# Changing a minibinder against a DUF1203 domain-containing protein

The target is a DUF1203 domain-containing protein from Roseobacteraceae.

Target sequence: MSYRITGLSPAPFTSLFGLSDAALAAQGAERVIADAPNCYPDRITMRDAEVGESLLLLNYQHQPASSPYQSSHAIFVLEGAETTYCAIDEIPPVMSHRLLSLRGFNAVDKIEDGRVVPGAEADATIRDMLDNDKIRYIHAHNAGHGCYAGLIERG

Starting binder sequence: GLTEDQVLQRLAGDMEEFFPKGLFTEEEKKKLLDLYNKAFFKGDKEAMKELMEYADEKFEEKMAAQ

Computed backbone of the complex, before any changes:
């Protein structure tokens, strides 16, 4: 079976791009300039920002369902990002070098199964989780800090 | 003390920081992750107790060897 990993659409964030620091703060967002490699994961393009690139730190509701699992977390998005990451049967480097919490949700948006795995070993775990037909989609989170990392579906 | 959830969150962060550094064998990583998954996702209290004991022993052992 195949799986697809998808980043966030830039559309909800484009109105924030290019705003002053004061205007960003008024929207509850903060501009951050990447000061080290592999420390600033962009959730749109699914890559770590390069040193010197601008990101927005903001609260994102990654599980909007009307259920006890409704949740949000701070995430980074690359300022000016235009294209949503999407790949079949491939773990992006931004995930592969981190420890992942994989949360499999059923048709009523409740957790059906969950596993923490090294990102470099996630391929087999994703396929095993998706062999369970009750799982409709998987949300990946970084296990250490808990932030949302991406959407995983049957491809 | 810390709640069980706070302990598990701290341990996940420690595993994320130290697993790439090569201090743990593959068998040690597998045991830590297996116990963690039972404790966190299944609420297995026996696995939580075993995880705490094993993690304390192994992290102390690896830090003392540096």

All structures and binding outcomes described here are computed, and none has been measured.

Mutant 1. The first changes are Ala12Phe + Glu26Arg. In the starting design, our initial reference, binder Ala12 rests against target Ala143, and binder Glu26 lies near the like charge of target Glu121. Computed binding goes down sharply, and the binder cannot be placed reliably. Arginine should relieve the charge repulsion, so the bulky ring at position 12 is the likelier cause, though the pair does not isolate it.

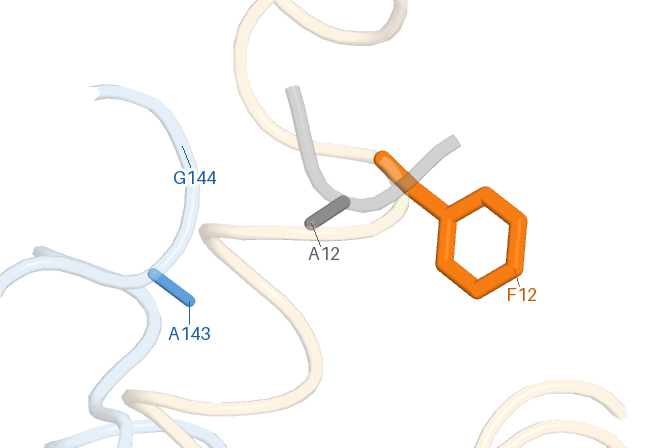
Ala12Phe overlaid on the reference pose near target Ala143 and Gly144, with the old side chain gray, the new one orange and target residues blue. Each close-up shows one of several predicted models, with close polar atoms joined by dashes; the text goes by what most predictions agree on, which may be fewer bonds.

Mutant 2. Asn37Gln lengthens a residue in the binder's second helix that touches target Arg115 and Val116 and hydrogen-bonds to the Val116 backbone. This mutant is predicted to bind far worse. No dependable complex emerges to show why one extra methylene should cost so much.

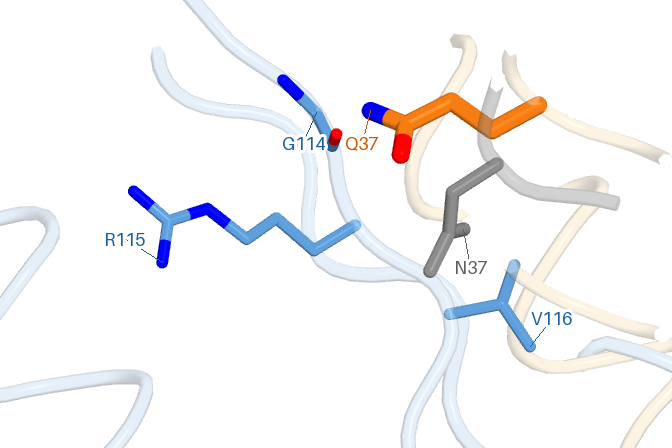
Asn37Gln overlaid on the reference pose, beside target Gly114, Arg115 and Val116.

Mutant 3. Asp14Lys + Asn37Gln combines the same lengthening with a charge reversal in the first helix, where Asp14 has no lasting target contact. Computed binding goes up greatly, and this mutant becomes the reference. Gln37 keeps the contacts of Asn37. Binder Glu16 moves its backbone hydrogen bond from target Gly144 to Leu99 and also meets target Arg98. Binder Gln9 reaches target His145, while binder Leu33 leaves target Pro118. Only Lys14 separates this mutant from the previous one, yet it makes no persistent contact, so its effect may be indirect, perhaps through overall charge.

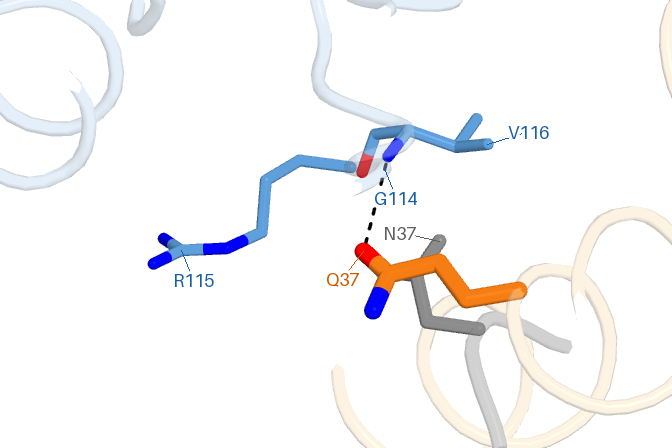
Asn37Gln with target Gly114, Arg115 and Val116.

Mutant 4. Glu16Arg + Gln37Val replaces two side chains that hydrogen-bond to the target backbone, at Leu99 and Val116 respectively. The pair is predicted to bind much worse and yields no trustworthy bound structure. Valine's side chain cannot form hydrogen bonds, and arginine donates them where glutamate accepts, so both links are plausibly lost.

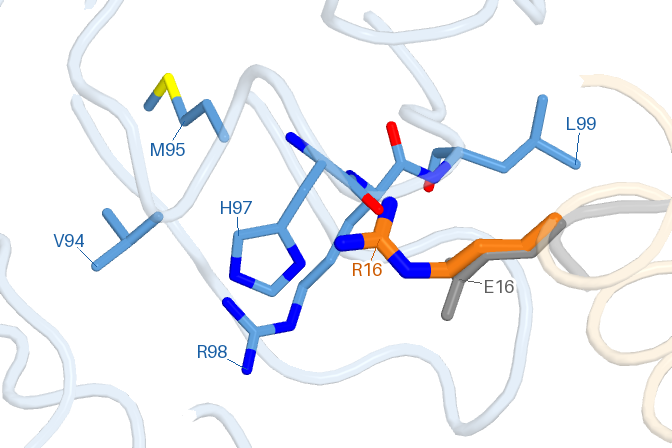
Glu16Arg overlaid on the reference pose, near target His97, Arg98 and Leu99.

Mutant 5. In Pro20His + Tyr36Leu, the old proline has no regular target partner, and the tyrosine lies against target Val116. Computed binding goes up, and both changes enter the reference. His20 touches target His97 and hydrogen-bonds to its backbone, while Leu36 stays on Val116. Binder Phe19 takes over from Met15 against target Leu99, binder Leu33 regains target Pro118, and binder Glu26 is no longer near target Glu121. The new hydrogen bond or the removal of a helix proline may help, but the credit cannot be divided between the changes.

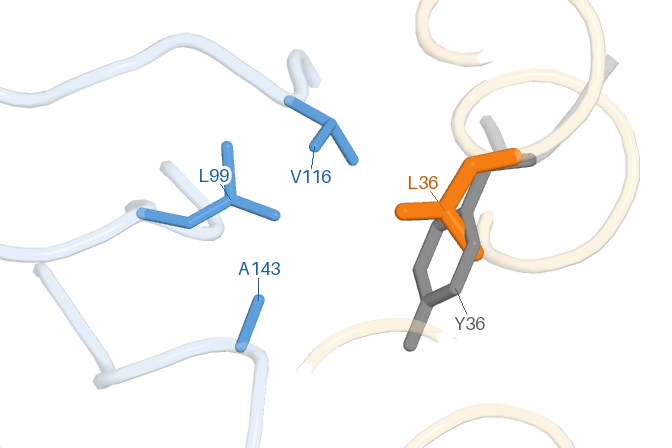
Tyr36Leu among target Leu99, Val116 and Ala143.

Mutant 6. Phe19Val shrinks a first-helix side chain that leans on target Leu99. The mutant is predicted to bind worse. Val19 holds no lasting contact, although binder Leu33 picks up target Val116. Valine is hydrophobic too, but probably too short to cover Leu99.

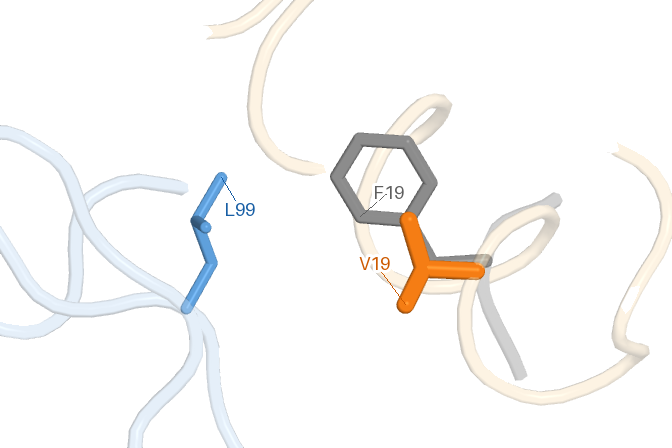
Phe19Val beside target Leu99.

Mutant 7. Gln9Lys + Lys29Arg alters a glutamine that touches target Gly146 and a lysine that forms a salt bridge with target Glu121. Computed binding goes down. Yet Arg29 preserves the bridge, Lys9 touches target His145 as well as Gly146, and binder Phe40 and Phe41 settle against target Val116. These contacts do not explain the decline, a reminder that added contact need not improve a design.

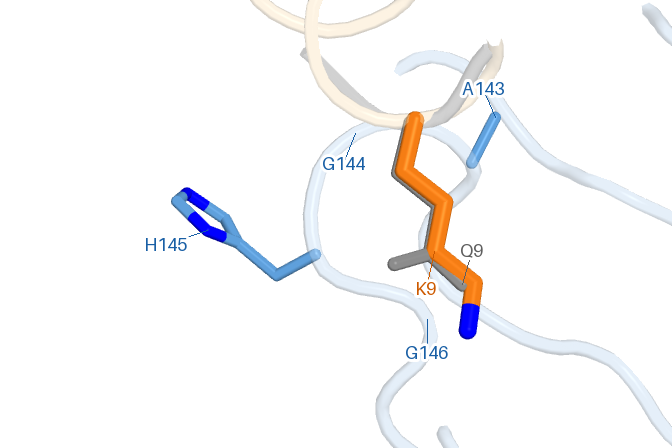
Gln9Lys beside the target loop from Ala143 to Gly146.

Mutant 8. Next comes Glu16Phe + Lys29Ile. The glutamate lies along target Arg98 and Leu99, bonding to the latter's backbone, and the lysine pairs with target Glu121. There is a large fall in computed binding, and the binder's position becomes uncertain. Neither hydrophobic side chain can supply the polar interaction it replaces, so either or both could be responsible.

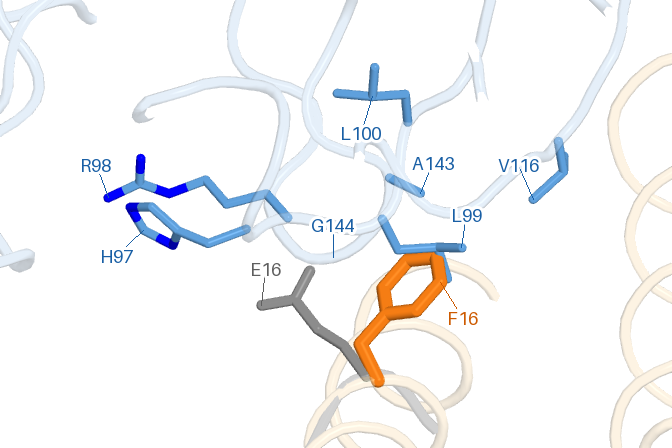
Glu16Phe overlaid on the reference pose, near target Arg98, Leu99 and Gly144.

Mutant 9. Gly13Ser + Leu33Ile changes a glycine that grazes target Gly144 and a leucine that rests on target Pro118. Computed binding is about the same, so the reference stays. Ser13 hydrogen-bonds to the Gly144 backbone, and Ile33 touches target Val116 along with Pro118. The new bond may only repay the cost of taking its polar groups out of water.

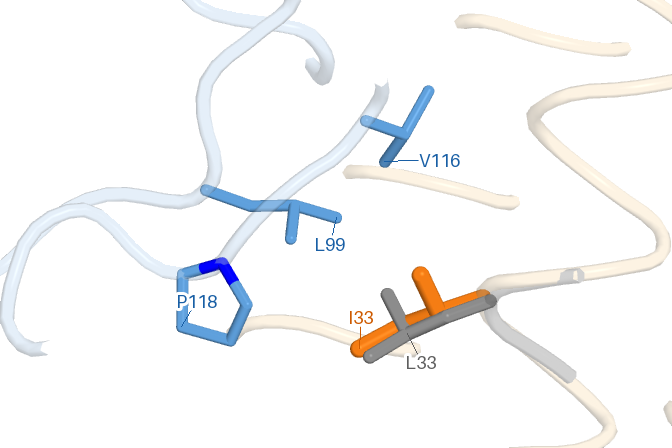
Leu33Ile with target Leu99, Val116 and Pro118.

Mutant 10. Ala12Val + Lys29Glu enlarges the residue on target Ala143 and reverses the charge paired with target Glu121. The result is predicted to bind far worse. Val12 touches target Leu99, Ala143 and Gly144, Glu29 faces a like charge, and binder His20 loses its hydrogen bond to target His97. Turning attraction into repulsion is a likely cause, and crowding by valine may add to it.

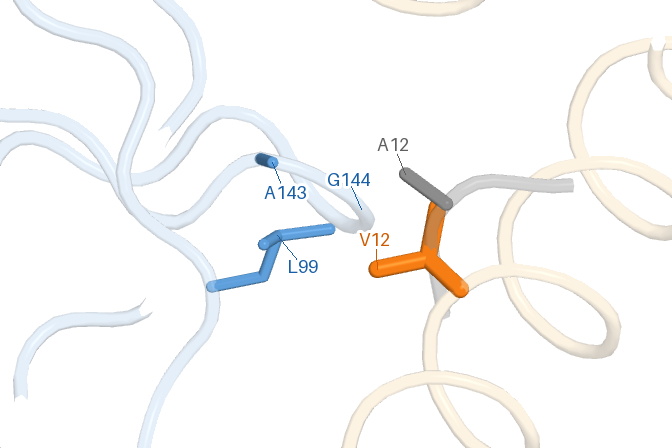
Ala12Val among target Leu99, Ala143 and Gly144.

Mutant 11. Phe40Met replaces a second-helix ring that only brushes target Val116 and Ala143. This mutant is predicted to bind better and becomes the reference. Met40 touches the same residues just as lightly, so the contacts leave the gain unexplained. A flexible, unbranched side chain may simply fit this margin of the interface more easily.

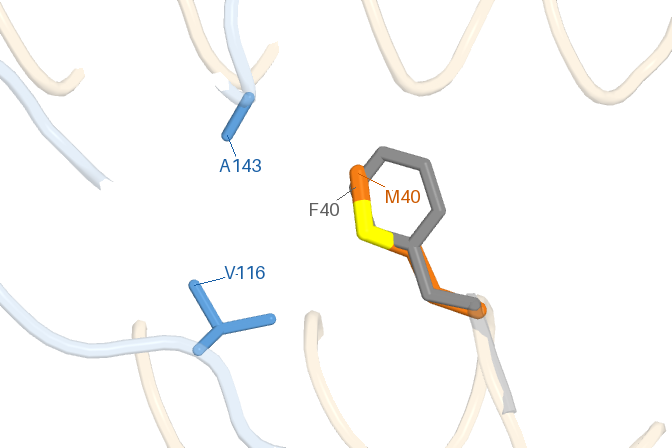
Phe40Met near target Val116 and Ala143.

Mutant 12. Ala12Lys + Leu33Ile changes the residues that meet target Ala143 and Pro118. Computed binding drops steeply. Lys12 touches target Gly144 instead, Ile33 spans target Leu99, Val116 and Pro118, and binder Glu16 loses its hold on target Arg98 and Leu99, hydrogen bond included. Since Leu33Ile is tolerated in mutant 9, suspicion falls on the long, charged lysine, which may displace Glu16 one helical turn away.

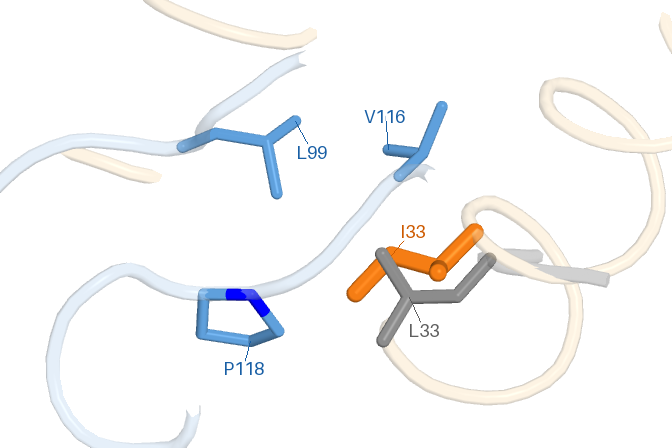
Leu33Ile beside target Leu99, Val116 and Pro118.

Mutant 13. With Arg10Lys + Phe19Leu, the outgoing arginine skims target Gly144 and the phenylalanine covers target Leu99. Predicted binding is essentially unchanged, and neither change is kept. Lys10 has no persistent contact, and Leu19 just reaches Leu99. Leucine extends farther than the valine of mutant 6 and suits a helix better, which may be why it is tolerated.

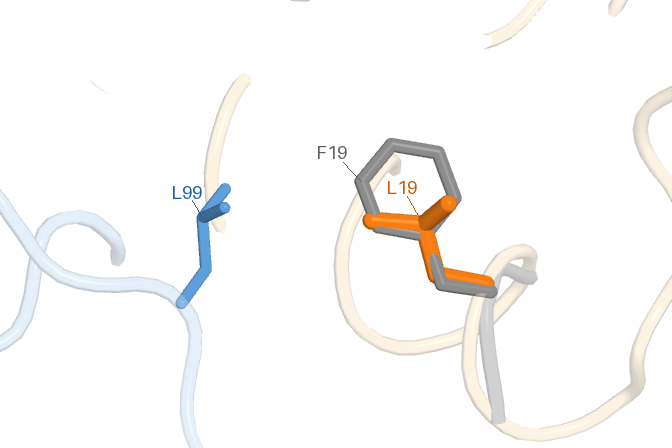
Phe19Leu beside target Leu99.

Mutant 14. Met15Asp + Glu16Asp changes two neighbors: Met15, now without a regular target contact, and Glu16, which bonds to the backbone of target Leu99. The mutant is predicted to bind much worse, with no well-defined placement. Aspartate keeps glutamate's charge but may be too short for that bond, and adjacent aspartates could also weaken the helix.

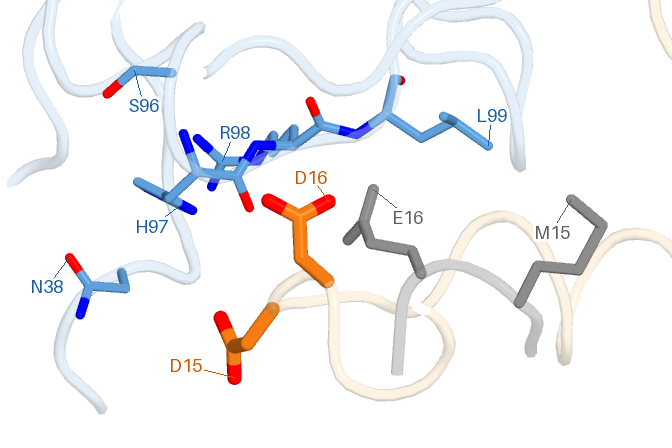
Met15Asp + Glu16Asp near target His97, Arg98 and Leu99.

Mutant 15. Met15Gln + Leu33Pro replaces the same methionine and the leucine that sits on target Pro118. Computed binding goes far down, and no reliable complex is found. Proline lacks the backbone hydrogen that a helix needs, so it probably distorts the second helix, although a contribution from Gln15 cannot be excluded.

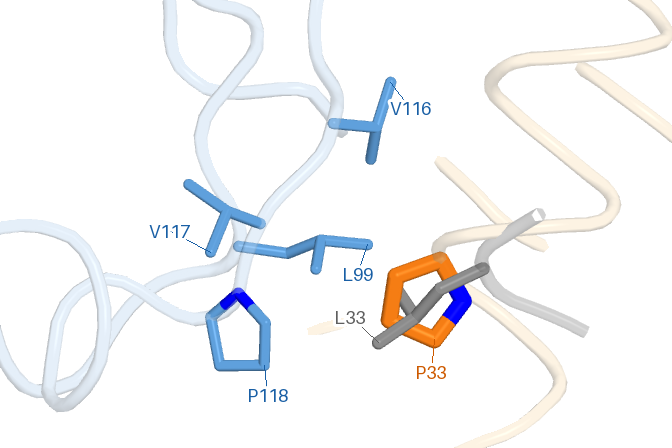
Leu33Pro with target Leu99, Val116, Val117 and Pro118.

Mutant 16. In Met40Ala + Phe41Gln, the methionine lightly touches target Val116 and Ala143, while the phenylalanine lies across target Arg103, Gly114, Arg115 and Val116. This pair is predicted to bind far worse, leaving the bound arrangement unresolved. Both changes remove nonpolar surface, and the ring's broad contact makes it the likelier loss to matter.

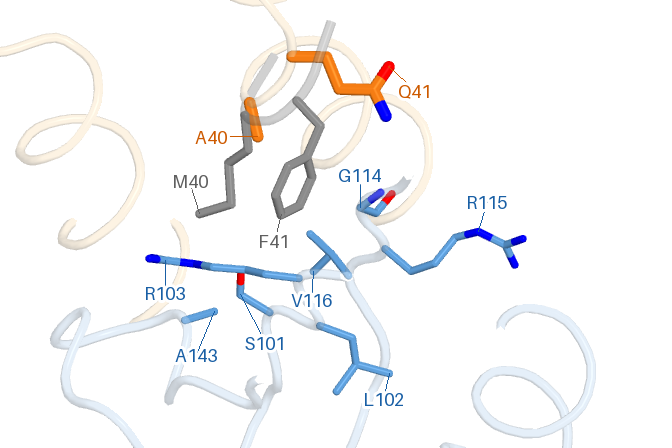
Met40Ala + Phe41Gln overlaid on the reference pose, near target Arg103, Gly114, Arg115, Val116 and Ala143.

Mutant 17. Phe41Thr changes only that ring, which spans the target strands carrying Arg103 and Gly114 to Val116. Computed binding goes down. Thr41 keeps only Gly114, and contacts gained elsewhere with target His97, Val116 and His145 do not compensate. Because glycine has no side chain, it probably leaves a shallow space that a flat ring fills better than threonine.

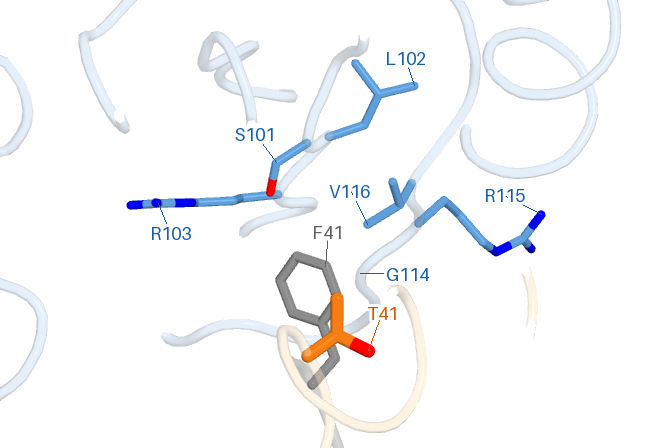
Phe41Thr over target Ser101 to Arg103 and Gly114 to Val116.

Mutant 18. Gln37Leu puts a nonpolar side chain of similar size where glutamine touches target Arg115 and bonds to the backbone of target Val116. The predicted loss of binding is large, and the binder finds no convincing position. As with valine in mutant 4, the side-chain hydrogen bond becomes impossible, suggesting that this target strand needs a polar partner.

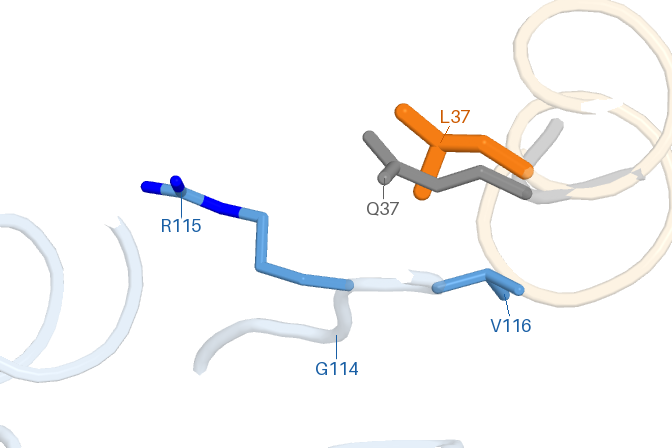
Gln37Leu overlaid on the reference pose, beside target Gly114, Arg115 and Val116.

Mutant 19. Phe41Lys puts a positive charge in place of the ring lying on target Arg103 and Gly114 to Val116. The mutant is predicted to bind far worse. Lys41 makes no lasting contact, and binder Leu36 comes away from target Val116. Repulsion from target Arg103 and Arg115 could explain why lysine costs more than threonine.

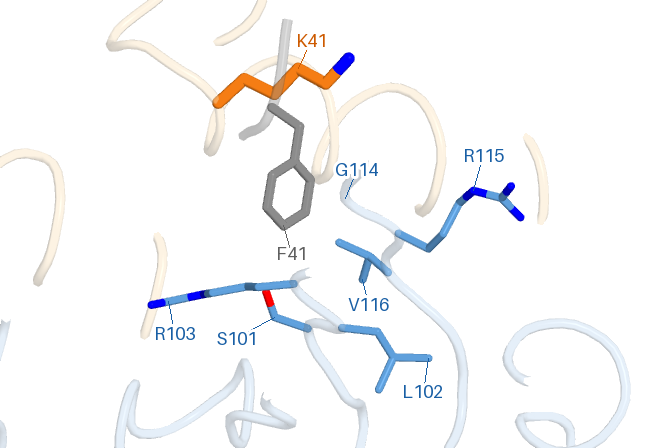
Phe41Lys over target Ser101 to Arg103 and Gly114 to Val116.

The best design overall is mutant 11, which carries Asp14Lys + Pro20His + Tyr36Leu + Asn37Gln + Phe40Met. It is predicted to bind far better than the start, and its interface is modelled with confidence.

Final binder sequence: GLTEDQVLQRLAGKMEEFFHKGLFTEEEKKKLLDLLQKAMFKGDKEAMKELMEYADEKFEEKMAAQ

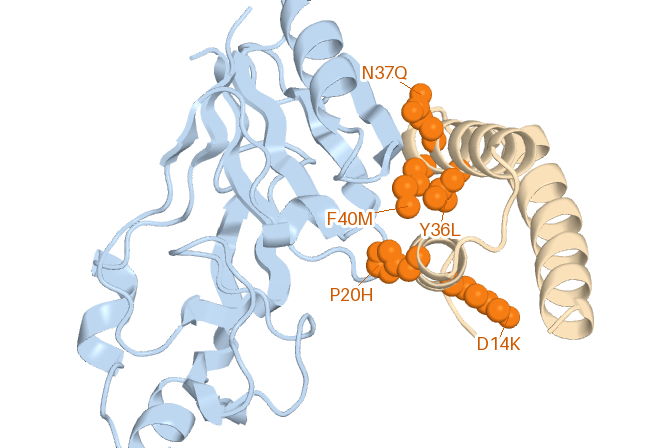
The whole final complex, with the target pale blue, the binder pale orange and the side chains that differ from the start as orange spheres.

Against this target, the predictions favor polar side chains that reach its backbone, with hydrophobic contacts around them. Binder Glu16 bonds to target Leu99, binder Gln37 to target Val116, and binder His20 to target His97. The case for a hydrogen-bonding side chain is most direct at position 37, although glutamine there improves on the start only together with Lys14. Every replacement of Glu16 fares badly, but each comes with a second change.

For the nonpolar contacts, the predictions favor phenylalanine at binder position 41 over the strands around target Gly114, phenylalanine or leucine at 19 near target Leu99, leucine or isoleucine at 33 on target Pro118, and leucine at 36 on target Val116. Methionine is preferred to phenylalanine at 40. Paired changes suggest keeping a small alanine at 12 against target Ala143 and a lysine at 29 opposite target Glu121.

The computed results argue against bulk at binder position 12, a short side chain at 19, a negative charge at 29, proline at 33, nonpolar residues at 37, and small polar or positively charged residues at 41. They also show that extra contacts alone are a poor guide to predicted binding.